# Working through a nanobody interface on an NTF2 domain

The target was an NTF2 domain-containing protein from Hypocreomycetidae, possibly just one domain of the full protein. All structures and binding effects described here were computed, not measured.

Target sequence: MSLPDNDTQVKVSSEAADVFVSNYYQAINNRAALLPFYINSSSRYAIPADISINGAVVATPGDYSQLLEAQGTGAHYEIESFDAHVVNPSFQYGAPEHVQDNARVEKNGGKMSIAVTIMGKVQFGRGRDAPQKMFNETFVLVPNWESMGRNPPRGVKRWLIMSQNFRAL

Starting nanobody: QVQLQESGGGLVQAGGSLRLSCAASAALSSFYLMGWYRQAPGKERAAAAAAYQTGKSGAADSVKGRFTISRDNAKNTVYLQMNSLKPEDTAVYYCAAVLRTGNLYQYWGQGTQVTVSS

The two are predicted to dock like this:
Amino acid sequence: MSLPDNDTQVKVSSEAADVFVSNYYQAINNRAALLPFYINSSSRYAIPADISINGAVVATPGDYSQLLEAQGTGAHYEIESFDAHVVNPSFQYGAPEHVQDNARVEKNGGKMSIAVTIMGKVQFGRGRDAPQKMFNETFVLVPNWESMGRNPPRGVKRWLIMSQNFRAL
Amino acid sequence: QVQLQESGGGLVQAGGSLRLSCAASAALSSFYLMGWYRQAPGKERAAAAAAYQTGKSGAADSVKGRFTISRDNAKNTVYLQMNSLKPEDTAVYYCAAVLRTGNLYQYWGQGTQVTVSS
């Protein structure tokens, strides 16, 4: 067993969260497609992500996009803080054989599952006096095994959402 | 350690059905996620179908509508119902489970052969 050490776990999970949070909320605010961020986009998992928005189960990322559309064009998400920690330093579900037996990928933190916890606010409408609501959002990110081949598709995400819980405060 | 044992494989003609079973040595409530993978000759092991403990489930695009996962909690058993089988479904089928506790540790069964003839 060649688990990543603490420094590697912190570094890799922090870098994963930095990239994910920046790209994900940019996609949210631009009404870009969300599917690429979720395990729904990977044949390696064969299961939809577990999405909960204010206690309501949302079946697919496309359904979540519809929910976001219903908020109107003025809704804007702003992130105030986030934190990351490793849930499983050796996550194996869905891993291809060339990754399962690869001690270097494991030691370098390529097979982790990561919890990302976010605090932010949603501004509704335009202008300085637009109403705002605080929110918390928690994700569990898992490896995108398809990003680990020799010729990964261009722009493929390194980490994918398996679980998402959004709560307005 | 959790043990998983598959059964129900065999030879079937195209268009036929099979039901695979996976008996677990622990209560199914212990698992966050259970599923089936398959490995065709010369190919990598690929996901076929899976379900969360909550019952939310999914299947690979290649088998969607034909394969259904279900469970019997009293028997600690997960099933894969395979209908409208095609020669392309020929593979060794593996049960996989992810434990709810600890580090989301994954277990595999030994596999059961499914052969679909023309």

Residues are numbered sequentially along each chain, not by an antibody scheme. The nanobody sat on the target with both loops and framework. Its CDR2 lay along the target's stretch from Ala46 to Asp50, CDR1 reached Met162 and Tyr93, and CDR3 ran past Val87, Asn88, Gln92 and Tyr93. Framework side chains hydrogen-bonded to the target's Arg44, Gly94, Glu97 and His98. Each candidate was built on the best design so far, the reference, and compared with it.

## 1. Q106L

The binder's Gln106, in CDR3, lay against the target's Gln92 and Tyr93 and hydrogen-bonded to the Tyr93 backbone. The swap to consider was Q106L, which was predicted to improve binding. Leucine gave up that bond but kept both neighbours, while the binder's Leu104 reached target Phe91 and framework bonds shifted. Greasier packing by these aromatic rings may have outweighed the loss. This became the reference.

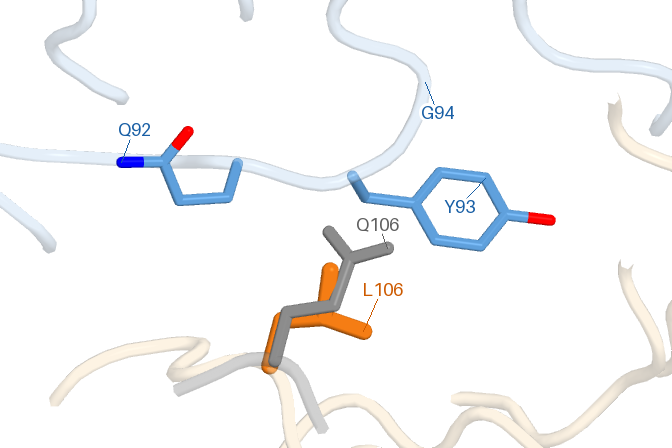
Q106L beside target Gln92, Tyr93 and Gly94, with the old side chain gray, the new one orange and target residues blue. Here and below, any dashes link polar atoms that lie close in one sampled model; some don't hold up in repeat predictions, and the text doesn't count them.

## 2. Y32W

In CDR1, Tyr32 rested on the target's Met162 and hydrogen-bonded to its Asp50. Predicted binding, given Y32W, rose. Tryptophan spread over target Val140, Met162 and Ser163, so the larger ring probably covered this partly hydrophobic strand surface better. The swap was kept.

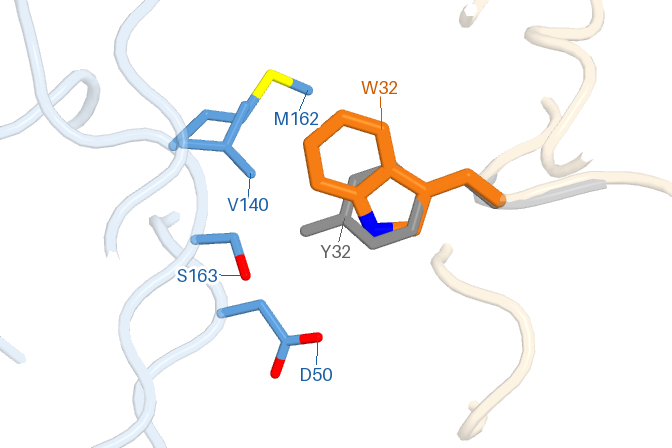
Y32W with target Asp50, Val140, Met162 and Ser163.

## 3. Y52F

The binder's Tyr52, in CDR2, contacted target Ile47, Ala49 and Asp50 and hydrogen-bonded to the Pro48 backbone. With Y52F introduced, computed affinity fell sharply. Phenylalanine kept Ile47 and Asp50 and reached Met162, but lost Ala49 and the backbone bond. The hydroxyl apparently mattered in this setting, and a new bond from binder Thr54 to target Asp50 did not compensate. Tyrosine stayed.

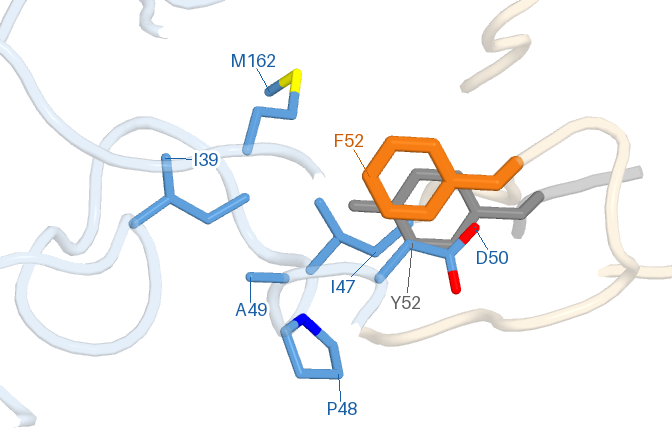
Y52F against the target's Ile47 to Asp50 stretch and Met162.

## 4. Q53R and L106E

Gln53 in CDR2 had no lasting target contact, while Leu106 leaned on target Gln92 and Tyr93. The modelled interaction of the double variant gained strength over the reference.

Arg53 found no steady partner either. Glu106 packed against target Phe91 and Gln92 and hydrogen-bonded to Asn88 and the backbone of Gln92 and Tyr93, as suits a carboxylate facing a loop's amide groups. The binder's Arg100 also bonded to target Ser163, and its Leu104 paired backbones with target Val87. Glutamate looked the likelier contributor, though this candidate could not separate the two. Both were carried forward.

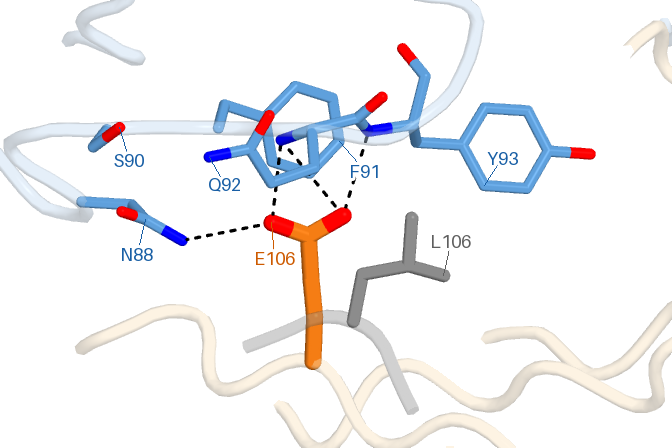
L106E with target Asn88 and the Ser90 to Tyr93 loop.

## 5. Y52F

On the new reference, binder Tyr52 still lined the target's Ile47 to Asp50 stretch and bonded to the Pro48 backbone. Y52F was predicted to worsen binding here. Again the ring reached target Met162 and the backbone bond vanished, which probably explains the cost. The binder's Trp32 also lost a bond it had by then formed with target Asp50. The swap was dropped.

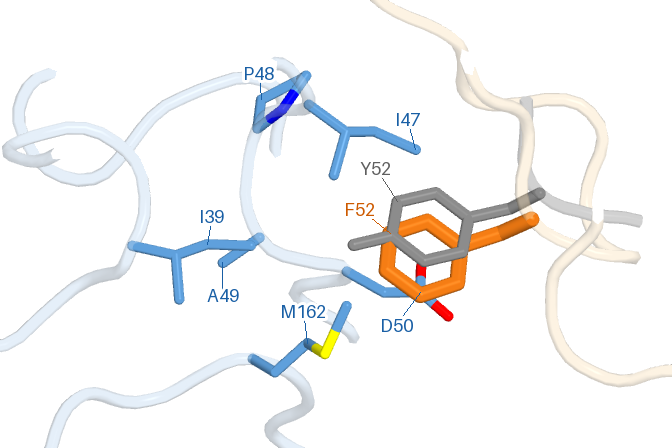
Y52F near target Ile47, Pro48, Ala49, Asp50 and Met162.

## 6. G58A, R100H, N103L and E106V

In CDR2, Gly58 grazed target Ala46 to Pro48. In CDR3, Arg100 bonded to target Ser163, Asn103 touched Val87, and Glu106 held the Asn88 to Tyr93 loop. Given all four swaps, predicted binding dropped steeply, and no reliable docked arrangement emerged. Valine cannot make glutamate's side-chain bonds, but no single swap could be blamed. None was kept.

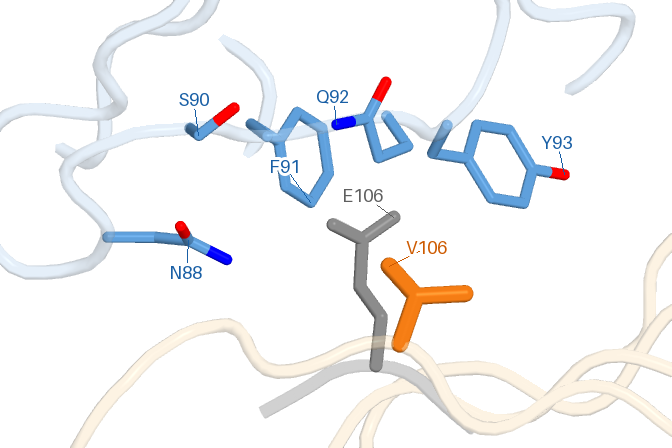
E106V, with the variant laid onto the earlier design's pose, beside target Asn88 and Ser90 to Tyr93.

## 7. M34V

The binder's Met34, in CDR1, had no persistent contact with the target. With M34V introduced, computed affinity held about steady. Valine made no contact either, as expected where a side chain usually points into the nanobody's core. The reference was unchanged.

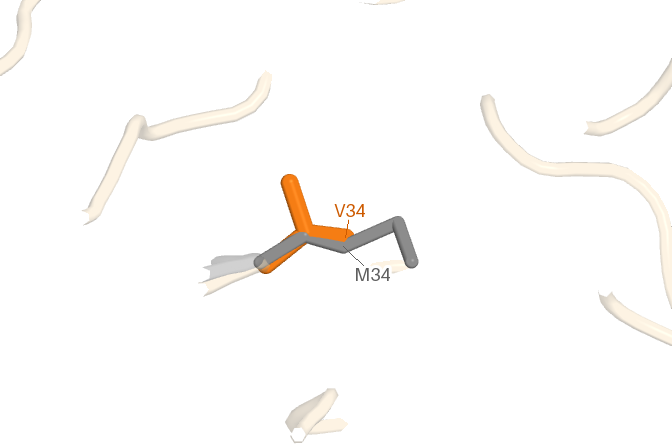
M34V, with no target residue near enough to be drawn.

## 8. A50T

Ala50, in CDR2, sat against target Ile47. The modelled interaction of the A50T variant lost much strength against the reference. Threonine kept Ile47 and both touched and hydrogen-bonded to target Tyr93, so the contacts alone did not explain the result. Perhaps a branched, polar side chain was costly to bury where a methyl had fitted. Alanine stayed.

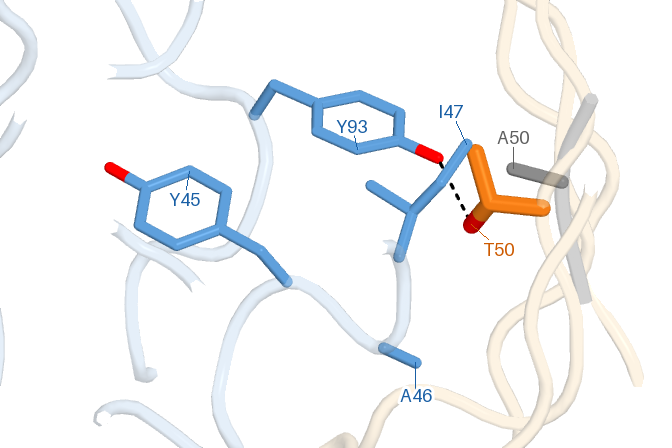
A50T among target Tyr45, Ala46, Ile47 and Tyr93.

## 9. Y52F and S57T

Binder Tyr52 held the target's Pro48 backbone, while Ser57, also in CDR2, only brushed target Ile47 and Pro48. Together, these swaps were predicted to worsen binding. Thr57 remained peripheral and Phe52 lost the backbone bond as before, suggesting that threonine offered no rescue. Both were discarded.

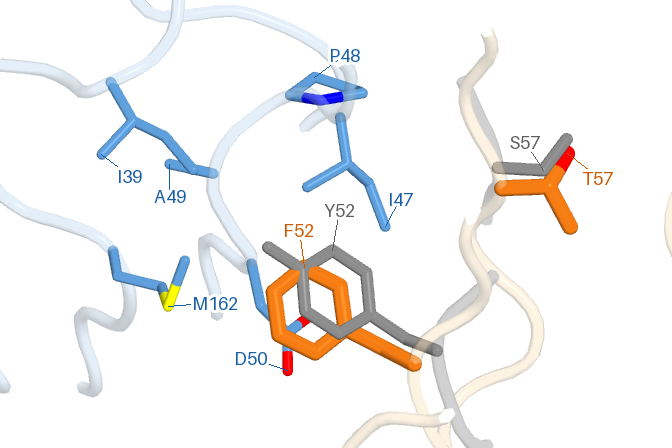
Y52F and S57T with target Ile47 to Asp50 and Met162.

## 10. W32Y, Y52W, R53Q and E106Q

Binder Trp32 touched target Asp50, Met162 and Ser163, Tyr52 lined Ile47 to Asp50, Arg53 had no steady partner, and Glu106 gripped the Asn88 to Tyr93 loop. Predicted binding, given this set, dropped heavily.

Trp52 preserved the bond to target Pro48 and added Met162. However, Tyr32 kept only a bond to target Ser163, and Gln106 lost the Tyr93 backbone. Undoing earlier gains may have been enough, so Trp52 could not be judged on its own. The reference stood.

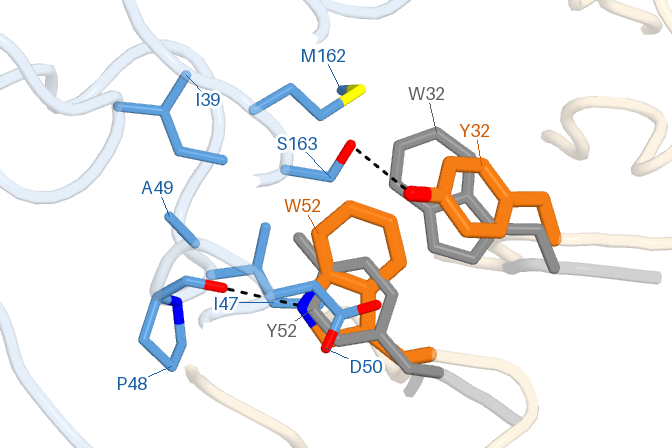
Y52W and W32Y with target Ile47 to Asp50, Met162 and Ser163.

## 11. E106Q

Binder Glu106 bonded to target Asn88 and the backbone of Gln92 and Tyr93. With E106Q alone introduced, computed affinity fell. Glutamine kept Asn88 but traded those backbone bonds for one to Ser90 and left Phe91. The binder's Arg100 and Leu104 also lost their bonds to target Ser163 and Val87. A carboxylate, accepting hydrogen bonds through both oxygens, probably seated CDR3 better than an amide. Glutamate stayed.

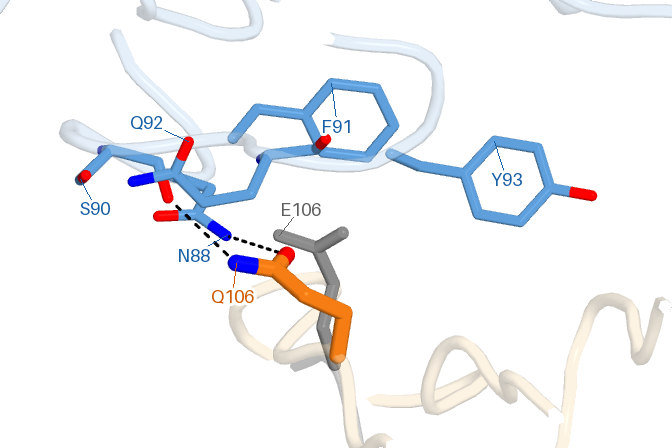
E106Q beside target Asn88, Ser90, Phe91, Gln92 and Tyr93.

## 12. G102W

Gly102, in CDR3, made only glancing contact with target Val87. The modelled interaction of the G102W variant lost strength against the reference. Despite its size, tryptophan did no more than graze Val87, while binder Asn103 left that residue and binder Glu106 lost target Asn88. The ring may have disturbed the loop without finding a surface of its own. It was not kept.

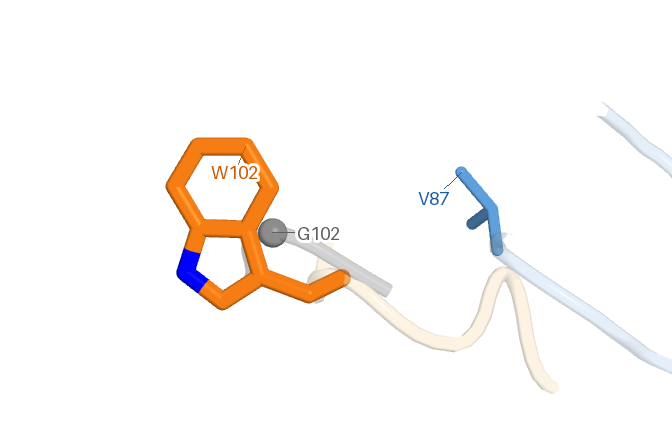
G102W near target Val87.

## 13. Y52S

The ring of binder Tyr52 covered target Ile47, Ala49 and Asp50, carrying its hydroxyl to Pro48. Y52S was predicted to worsen binding severely, and the complex could not be modelled with confidence. Serine has a hydroxyl too, but presumably lacked the reach and bulk needed here. Tyrosine was retained.

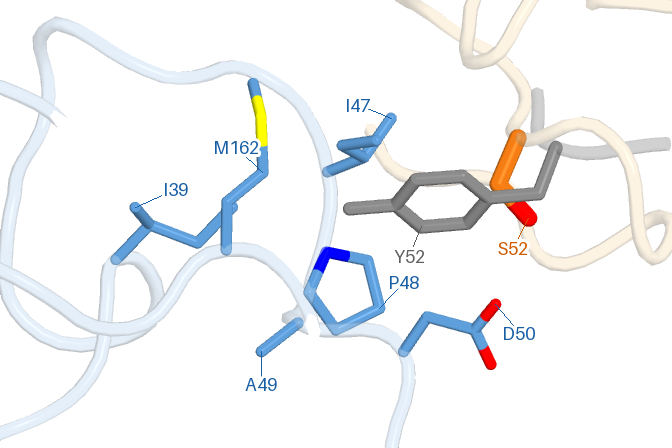
Y52S with the target's Ile47 to Asp50 stretch and Met162.

## 14. L28V, Y52F, T54N and G102F

Leu28 in CDR1 and Thr54 in CDR2 had no steady target contacts. Binder Tyr52 bonded to the target's Pro48 backbone, and Gly102 skimmed target Val87. Given these four swaps, predicted binding rose.

Val28 stayed out of the interface, and Phe52 again lost the backbone bond while reaching target Met162. Asn54 hydrogen-bonded to target Asp50, Phe102 packed against target His85, and binder Leu33 gained Met162, although the binder's Trp32 and Glu106 lost their bonds to target Asp50 and Asn88. Since Y52F alone had been unfavourable, its companions probably offset or changed its effect, but none was isolated. All four entered the reference.

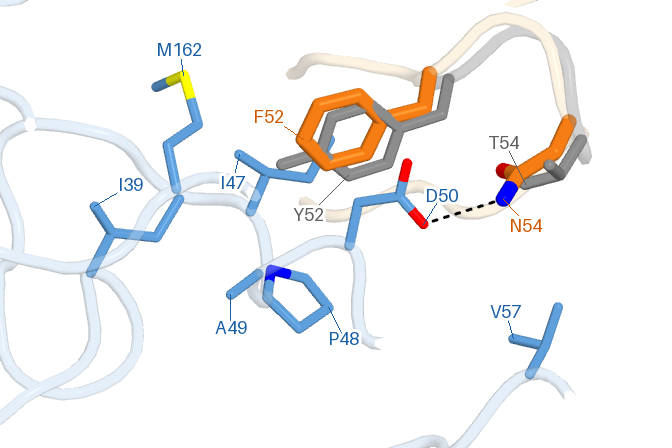
Y52F and T54N with target Ile47 to Asp50, Val57 and Met162.

## 15. L33P and V98A

Leu33 in CDR1 lay against target Tyr93 and Met162, and Val98 in CDR3 against target Phe91 and Tyr93. With both swaps introduced, computed affinity fell sharply, leaving no trustworthy pose. The pair probably stripped hydrophobic cover from Tyr93, and proline may also have distorted the binder's backbone. Neither was kept.

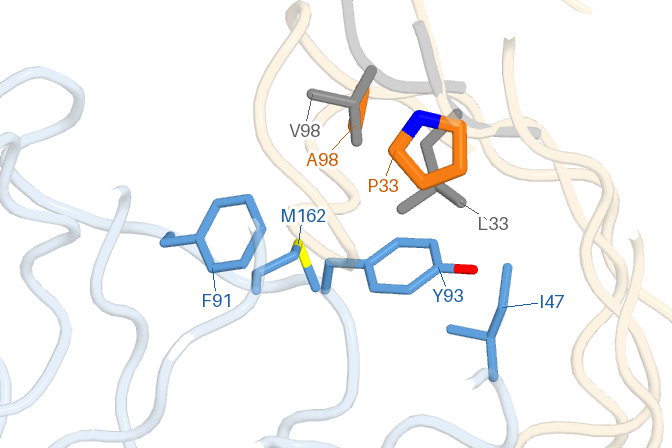
L33P and V98A, with the variant laid onto the earlier design's pose, near target Ile47, Phe91, Tyr93 and Met162.

## 16. F102Y

The binder's Phe102 rested on target His85. The modelled interaction of the F102Y variant kept roughly the strength of the reference. Tyrosine made the same contact, and its hydroxyl seemed neither useful nor obstructive. Phenylalanine stayed.

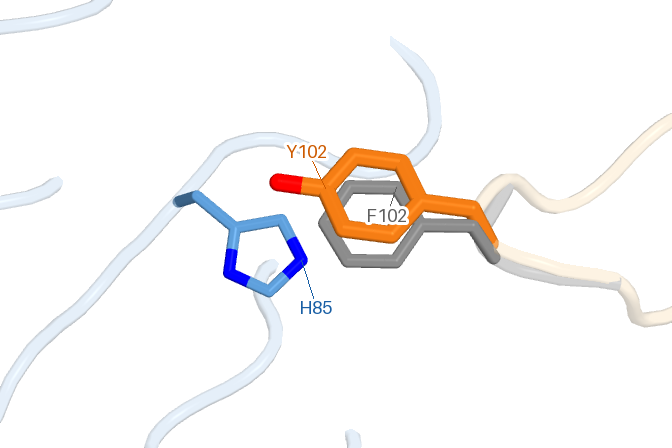
F102Y against target His85.

## 17. F52S

Binder Phe52 packed against target Ile47, Asp50 and Met162. F52S was predicted to worsen binding greatly. Serine only just reached Ile47, and the binder's Ala59 lost its backbone pairing with target Ala46. Even without a hydroxyl, the ring had apparently been seating CDR2. The swap was rejected.

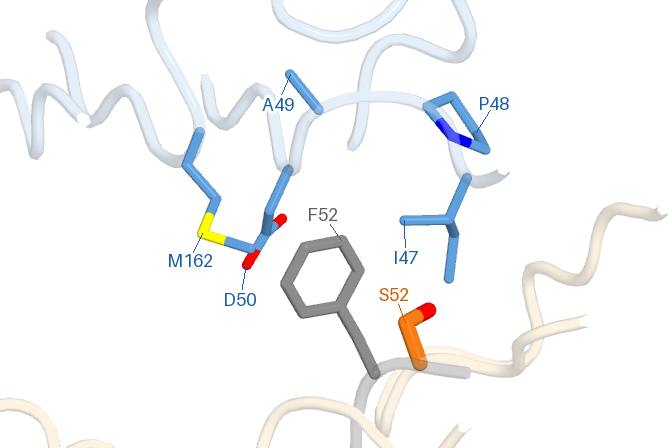
F52S with target Ile47, Pro48, Ala49, Asp50 and Met162.

## What this target wants

The best design was candidate 14, carrying L28V, Y32W, Y52F, Q53R, T54N, G102F and Q106E relative to the start. It had a confidently modelled interface and far better predicted binding.

Final sequence: QVQLQESGGGLVQAGGSLRLSCAASAAVSSFWLMGWYRQAPGKERAAAAAAFRNGKSGAADSVKGRFTISRDNAKNTVYLQMNSLKPEDTAVYYCAAVLRTFNLYEYWGQGTQVTVSS

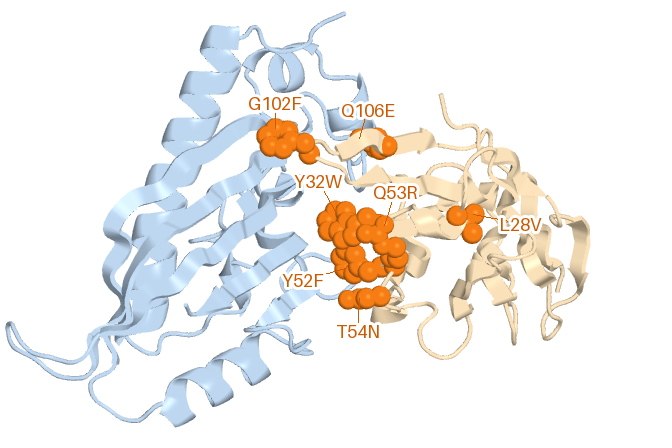
The final complex, with the target pale blue, the binder pale orange and side chains that differ from the start as orange spheres.

The predictions favour an aromatic ring at binder position 52, against target Ile47 and Asp50. Tyrosine was preferred in single swaps, and phenylalanine succeeded only alongside Val28, Asn54 and Phe102. They also favour tryptophan at binder position 32 over target Met162, glutamate at 106 facing the Gln92 and Tyr93 backbone, and a small alanine at 50.

The binder's hydrophobic Leu33 and Val98 appear worth keeping around target Tyr93, although they were only changed together. At binder position 102, phenylalanine and tyrosine served about equally against target His85. The binder's Tyr37 and its backbone bonds at Ala59 and Leu104 also carried the modelled interface, but those residues were never varied.

The predictions argue against serine at binder position 52, threonine at 50, glutamine at 106, tryptophan at 102, and proline at 33 combined with alanine at 98.